User: The target is an MmcQ/YjbR family DNA-binding protein from an unclassified Sphingomonas.

Target sequence: MVDPMSHAAAAALPETAERLSHGSPGFHIVKGRFFAYFWDNHHADGEIAVLVKTSGTAEQAMLIEADPDCYFKPAYLGPSGWVAMRVNGADTDWDRVEDRIAVSWEMIAPSRLLEIGGR

Starting nanobody, numbered sequentially: QVQLQESGGGLVQAGGSLRLSCAASGSDVYIRGAGWYRQAPGKQRELLASISLQGRAIYADSVKDRFTISRDNAKNTVYLQINSLKPEDTAVYYCNSNNNDFDEEPHEYWGQGTQVTVSS

The two are predicted to dock like this:
Amino acid sequence: MVDPMSHAAAAALPETAERLSHGSPGFHIVKGRFFAYFWDNHHADGEIAVLVKTSGTAEQAMLIEADPDCYFKPAYLGPSGWVAMRVNGADTDWDRVEDRIAVSWEMIAPSRLLEIGGR
Amino acid sequence: QVQLQESGGGLVQAGGSLRLSCAASGSDVYIRGAGWYRQAPGKQRELLASISLQGRAIYADSVKDRFTISRDNAKNTVYLQINSLKPEDTAVYYCNSNNNDFDEEPHEYWGQGTQVTVSS
Repeated sequence: MVDPMSHAAAAALPETAERLSHGSPGFHIVKGRFFAYFWDNHHADGEIAVLVKTSGTAEQAMLIEADPDCYFKPAYLGPSGWVAMRVNGADTDWDRVEDRIAVSWEMIAPSRLLEIGGR
Repeated sequence: QVQLQESGGGLVQAGGSLRLSCAASGSDVYIRGAGWYRQAPGKQRELLASISLQGRAIYADSVKDRFTISRDNAKNTVYLQINSLKPEDTAVYYCNSNNNDFDEEPHEYWGQGTQVTVSS
């Protein structure tokens, strides 16, 4: 189990800042929107999870359907299309978590920071 | 006006294949994350596949073994390969992107759709 790996991956993304949100780490574009949260038993749900944005509830549902052991609908942010990834176990697929963090970041990042946008 | 433009639809026999394309009109629009949807008469629009800017794809269970989403970022184009088509796949197919480079606020872009008709 490596909590620091997902934290470091989020922090390494360009123009990203960390702020505690209700006692849990949140990651956001500097002067911008949040794209990830790290929840450890947040709201007493018994889960250790990384929350990331999706394009909406349709994509959220697709992820949950594809791997319900990994993905679930989080409290509060779930209705907005965020999805949670369980990271409770030592066998967590951290590469997949890091990929989803990057995808979430690129949904809201300024275009000049995107490799194919090139500005 | 900036629009996504779908192409590649048509009439095909069951078991056949089509490759749908989605391109942005205008040089200032860049497709970030994209999705392919379809809507059959009398049904709700459903998400079939989505792809991130870096090429990470996810699929609806109903199509995951027959459809492939891909992208060519040099051409600013997203594709949906639709194989082993069944009459149930008959629908208007739409692409969308909900992030772009030139808007001050987040914006969804949709195309006009391309008809896919699968005959038995």

All structures and binding outcomes here are computed predictions, not measurements.

True or false: Tyr30Gly in the binder would boost predicted affinity.

Advisor: False; predicted affinity goes down, so the starting design remains the template. Tyr30, in CDR1, rests against target Ile116. Glycine has no side chain to cover that hydrophobic surface, which may explain why the design has no reliable pose.

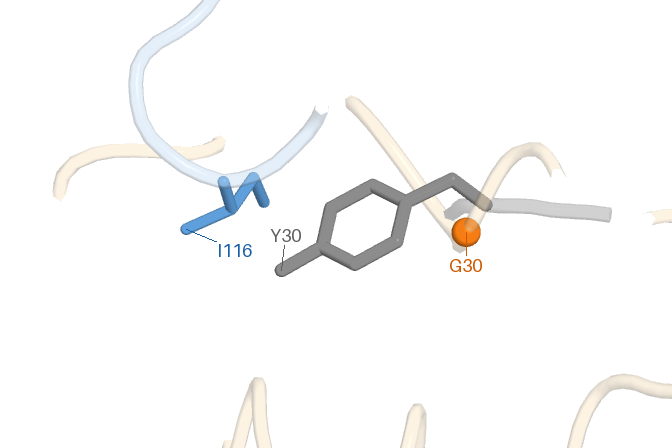
Tyr30Gly beside target Ile116, with the old side chain gray, the new orange and target residues blue. In every panel, a dashed line is a polar contact in that particular model; the text follows the consensus of the predictions, so the two can differ.

User: Should Ser52Glu with Tyr59Trp bind worse than the template?

Advisor: Yes, far worse in the prediction. In CDR2, Ser52 sits against target Val103, while Tyr59 only grazes target Met62. No dependable pose emerges. Glutamate may be too large and charged beside the valine, but the tryptophan could also be responsible.

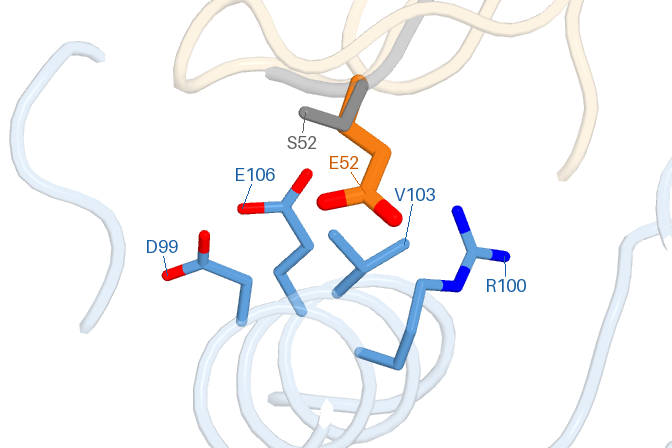
Ser52Glu near target Asp99, Arg100, Val103 and Glu106.

User: How does Gln54Arg compare with the template?

Advisor: It outperforms it in predicted affinity and becomes the new template. Gln54, in CDR2, hardly reaches target Glu106. Arginine forms a salt bridge with that glutamate and lies along target Ala102 and Val103. Its long stem and positive tip seem suited to this partly hydrophobic, partly acidic helix.

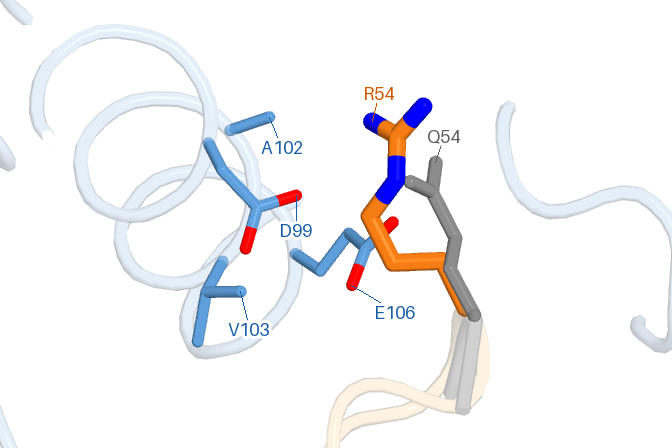
Gln54Arg with target Asp99, Ala102, Val103 and Glu106.

User: Verdict on Arg32Tyr with Leu53Phe?

Advisor: Strongly detrimental, as modelled. Arg32, in CDR1, hydrogen-bonds to target Ser111 and the backbone of Glu106, Met107 and Ala109, and leans on Leu114. Leu53, in CDR2, nestles against target Glu106, Leu114 and Ile116. With both turned aromatic, the binder has no convincing placement, though their effects cannot be separated.

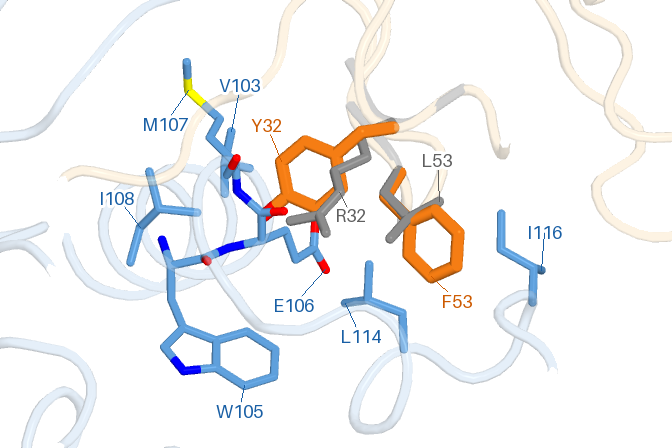
Arg32Tyr and Leu53Phe near target Glu106, Met107, Leu114 and Ile116.

User: Does the design with Tyr30Phe, Arg32Leu and Arg56Tyr bind more tightly?

Advisor: No; predicted binding is much weaker, and the pose is uncertain. Phenylalanine lacks the hydroxyl Tyr30 can offer the backbone of target Gly117, and leucine cannot supply Arg32's hydrogen bonds. Tyrosine also cannot keep the salt bridge from Arg56, in CDR2, to target Asp99. Any of these could contribute.

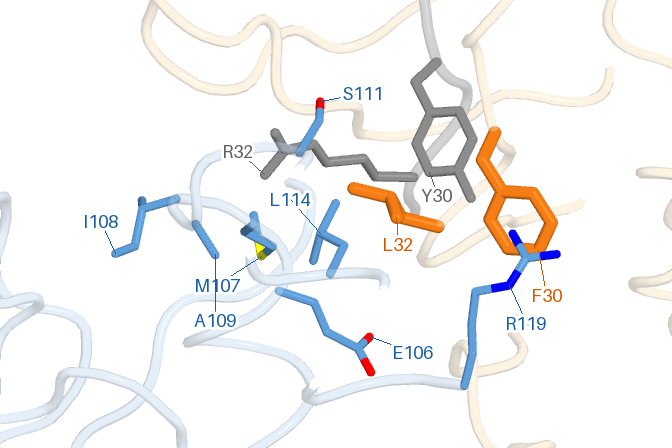
Arg32Leu and Tyr30Phe near target Glu106, Ala109, Ser111 and Leu114.

User: Is Tyr30Leu with Pro106Asn expected to keep, gain or lose binding?

Advisor: It is likely to gain binding, and both substitutions enter the template. Leu30 keeps tyrosine's contacts with target Leu114 and Ile116 but drops those with Gly117. In CDR3, Asn106 gives up proline's contact with target Arg33, and binder Leu53 leaves target Ile116. These losses do not explain the gain, but an aromatic ring at position 30 appears unnecessary.

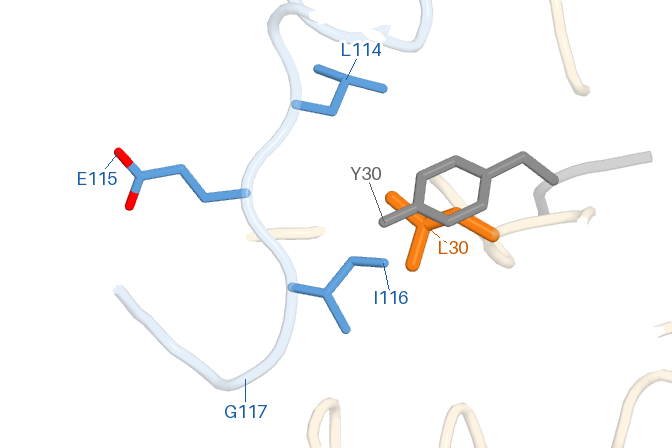
Tyr30Leu with target Leu114, Glu115, Ile116 and Gly117.

User: True or false: Arg32Val with Ile58Tyr would raise affinity.

Advisor: False; predicted affinity falls sharply, with no trustworthy pose. Valine cannot replace Arg32's hydrogen bonds. Ile58, in CDR2, fits against target Glu59, Met62 and Leu63, where tyrosine might be too bulky, but this design does not test that separately.

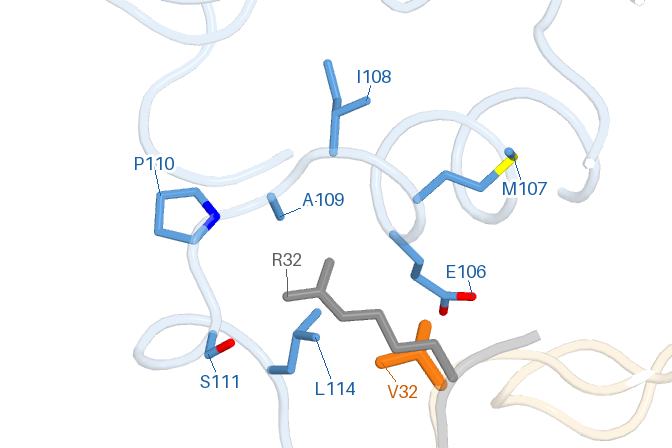
Arg32Val near target Glu106, Ala109, Ser111 and Leu114.

User: Should Arg32Leu alone bind worse than the template?

Advisor: Yes, it is predicted to bind far worse, and no reliable pose remains. This isolates position 32. Leucine might still touch target Leu114, but cannot donate hydrogen bonds to Ser111 or the backbone of Glu106 and Ala109. Arginine probably anchors the binder here, where a target helix ends and exposes its carbonyl oxygens.

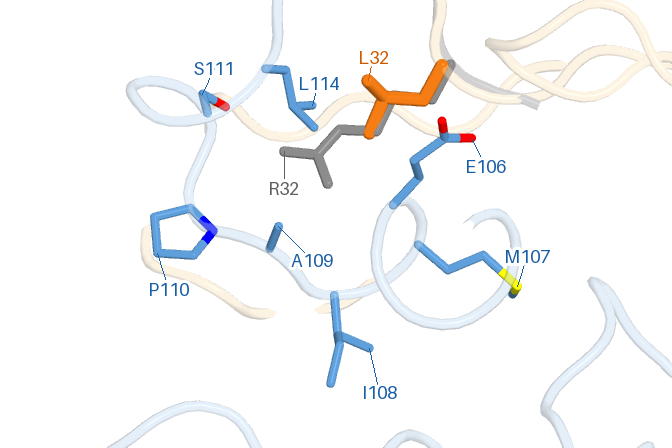
Arg32Leu near target Glu106, Ala109, Ser111 and Leu114.

User: How does Arg32Leu with Phe102Leu compare?

Advisor: It falls far short of the template in the prediction, again without a settled pose. Phe102, in CDR3, has no lasting target contact to lose. The missing Arg32 hydrogen bonds probably suffice to explain the result.

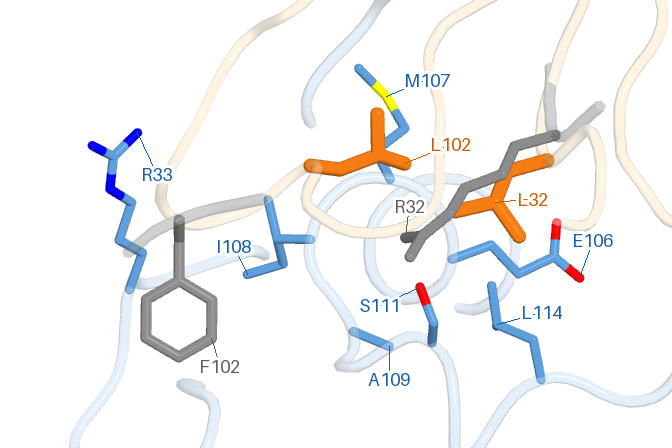
Arg32Leu and Phe102Leu with target Arg33, Glu106, Ser111 and Leu114.

User: Verdict on Ser50Gly, Ile58Arg and Tyr59Ser?

Advisor: Predicted to be severely detrimental, leaving the placement uncertain. Glycine removes the hydroxyl through which Ser50, in CDR2, bonds to target Glu59. Arginine puts a charge where Ile58 meets hydrophobic target Met62 and Leu63. Both are plausible causes, whereas Tyr59 has only a glancing contact to lose.

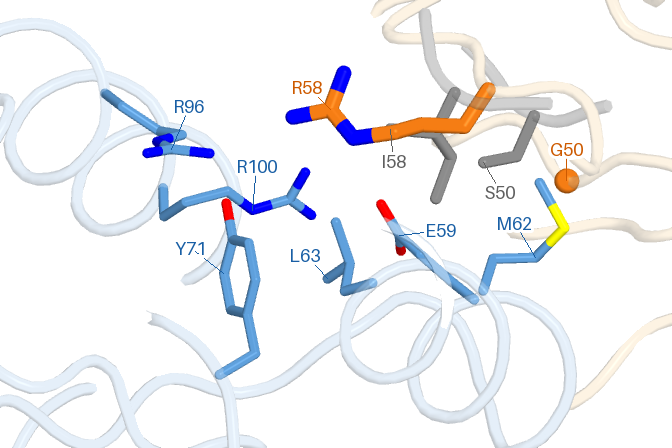
Ile58Arg and Ser50Gly near target Glu59, Met62 and Leu63.

User: Does the design with Asn99Glu, Asn100Arg and Phe102Tyr bind more tightly?

Advisor: No; modelled binding is weaker. All three lie in CDR3. Asn100 touches target Met107 and Ile108 and bonds to the Met107 backbone. Arg100 still touches Met107, but bonds to target Lys53 and Ser55 instead. Tyr102 brushes target Lys53 and Trp82, and position 99 has no stable contact before or after. The contacts give no clear cause for the decline.

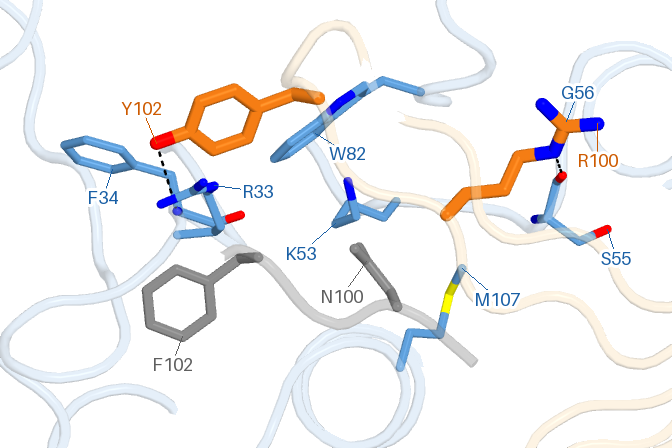
Asn100Arg and Phe102Tyr with target Lys53, Ser55, Trp82 and Met107.

User: Is Arg32Leu with Arg54His expected to keep, gain or lose binding?

Advisor: It is likely to lose a great deal, and has no credible pose. Histidine is shorter and mostly neutral, so it would struggle to keep the salt bridge that Arg54 makes to target Asp99 in this template. Arg32Leu is so damaging alone, however, that histidine's effect is unknown.

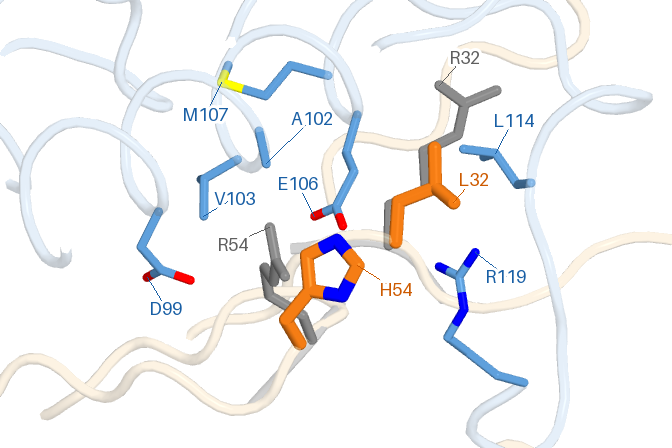
Arg32Leu and Arg54His near target Asp99, Val103, Glu106 and Leu114.

User: True or false: Ile58Val would boost affinity.

Advisor: False; predicted affinity stays about level, and the template is unchanged. Valine, one carbon smaller, loses contact with target Glu59 but still covers Met62 and Leu63. Those hydrophobic contacts seem to be the ones that matter.

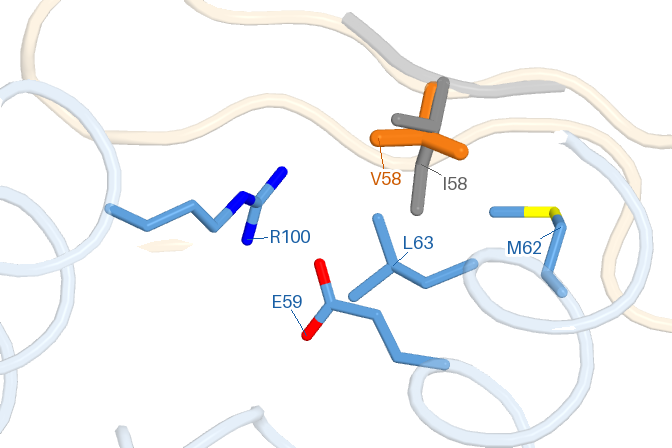
Ile58Val with target Glu59, Met62, Leu63 and Arg100.

User: Should Gly33Asn, Ile58Val and Glu104Asp together bind worse?

Advisor: No, they should bind better according to the prediction, and all three join the template. In CDR1, Asn33 lightly touches target Ser55, Glu59 and Met107, where glycine makes no lasting contact. In CDR3, Asp104 meets positively charged target Arg33 more fully than glutamate does. Binder Ser50 settles against target Glu59, while binder Leu53 leaves target Glu106. Val58 behaves as before and is neutral alone, so the gain probably involves Asn33, Asp104 or both.

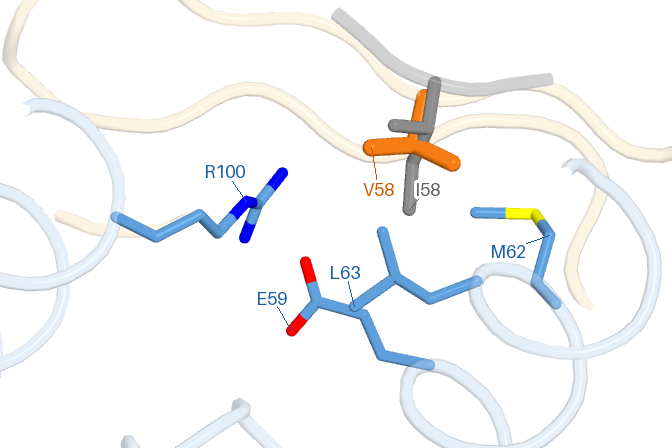
Ile58Val beside target Glu59, Met62, Leu63 and Arg100.

User: How does Tyr59Leu compare with the template?

Advisor: It matches it closely in predicted affinity and is not adopted. Both side chains only skim target Met62, so this position seems to contribute little.

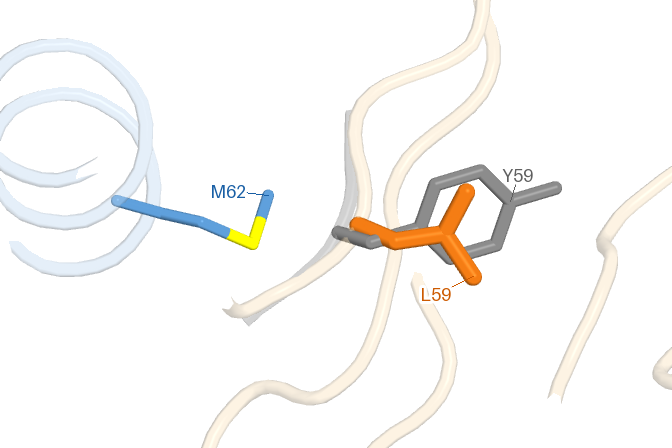
Tyr59Leu beside target Met62.

User: Verdict on Arg56Tyr with Asp101Asn?

Advisor: Neutral in the prediction, so the template stands. Tyr56 keeps arginine's contacts with target Asp99 and Val103 and adds Arg100, but both Arg56's and Arg54's salt bridges to Asp99 disappear. In CDR3, Asn101 loses a faint contact with target Ile108. The ring's added contact may offset the lost charge pairs.

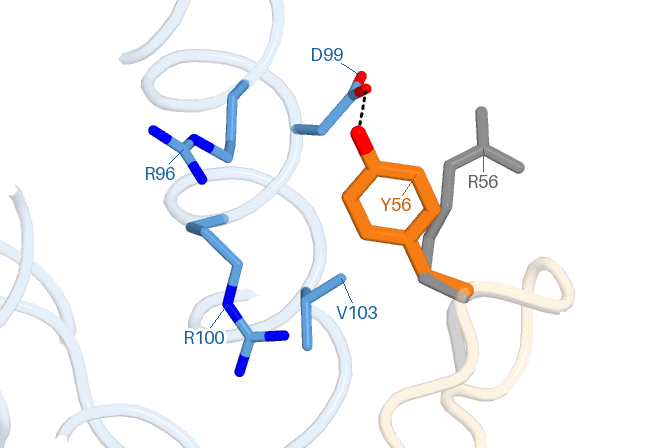
Arg56Tyr with target Arg96, Asp99, Arg100 and Val103.

User: Does Arg56Ser with Asn100Lys bind more tightly?

Advisor: Yes, it is predicted to, and it becomes the template. Ser56 trades arginine's salt bridge and Val103 contact for a hydrogen bond to target Asp99. Lys100 lies against target Ile108, probably through its hydrocarbon stem, whereas Asn100 in the previous template only brushes target Arg33, Met107 and Ile108. Binder Leu53 also regains target Glu106. Neither substitution can be credited alone.

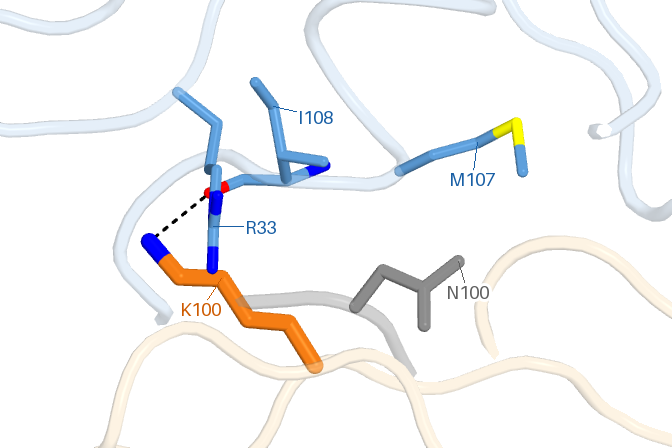
Asn100Lys with target Arg33, Met107 and Ile108.

User: Is Asn99Ile with Phe102Tyr expected to keep, gain or lose binding?

Advisor: It is likely to keep it, and the template stays. Ile99 gains a slight touch on target Met107, while position 102 remains without a stable contact. Binder Asn33 loses a hydrogen bond to target Glu59 and binder Leu53 slips off target Glu106, apparently with little net effect.

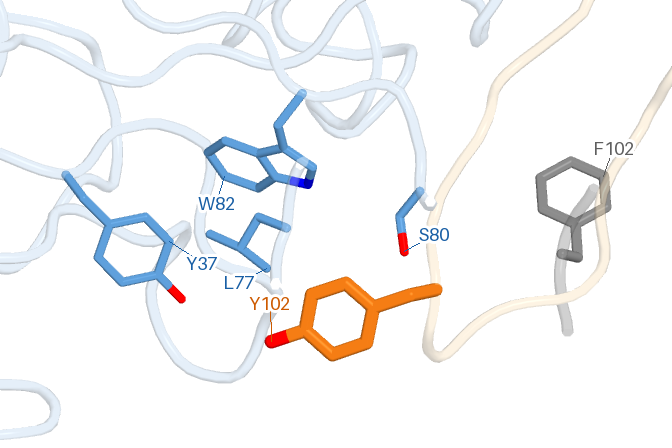
Phe102Tyr with target Tyr37, Leu77, Ser80 and Trp82.

User: Which design is best overall, and what does this target want?

Advisor: The best carries Tyr30Leu, Gly33Asn, Gln54Arg, Arg56Ser, Ile58Val, Asn100Lys, Glu104Asp and Pro106Asn. It is predicted to bind far better than the start, with a confidently modelled interface.

Its sequence is: QVQLQESGGGLVQAGGSLRLSCAASGSDVLIRNAGWYRQAPGKQRELLASISLRGSAVYADSVKDRFTISRDNAKNTVYLQINSLKPEDTAVYYCNSNNKDFDDENHEYWGQGTQVTVSS

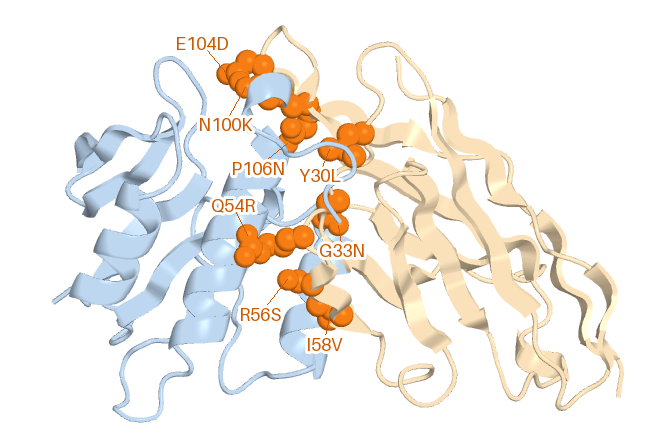
The final complex, with the target pale blue, the binder pale orange and side chains that differ from the start as orange spheres.

The predictions favor two binder arginines most clearly. Arg32 hydrogen-bonds to target Ser111 and the backbone of Glu106 and Ala109, and every design replacing it fares far worse. Arg54, the only substitution shown to help on its own, pairs with target Asp99 and Glu106.

Around them, the favored design uses small polar side chains for acidic partners: Asn33 and Ser50 for target Glu59, and Ser56 for target Asp99. Hydrophobic target surfaces meet modestly sized side chains, with valine or isoleucine at 58 on Met62 and Leu63, framework Leu47 on Met62, Leu53 on Leu114 and Ser52 on Val103. In CDR3, Asn98 bonds to the backbone of target Ser55, Lys100 covers target Ile108 and Asp104 forms a salt bridge with target Arg33. Binder Asp61 remains near like-charged target Glu65, a pairing no design tests.

The predictions argue against replacing Arg32 or putting glycine at 30. They also caution against bulky or charged residues at 52 and 58, although those appear only alongside other substitutions.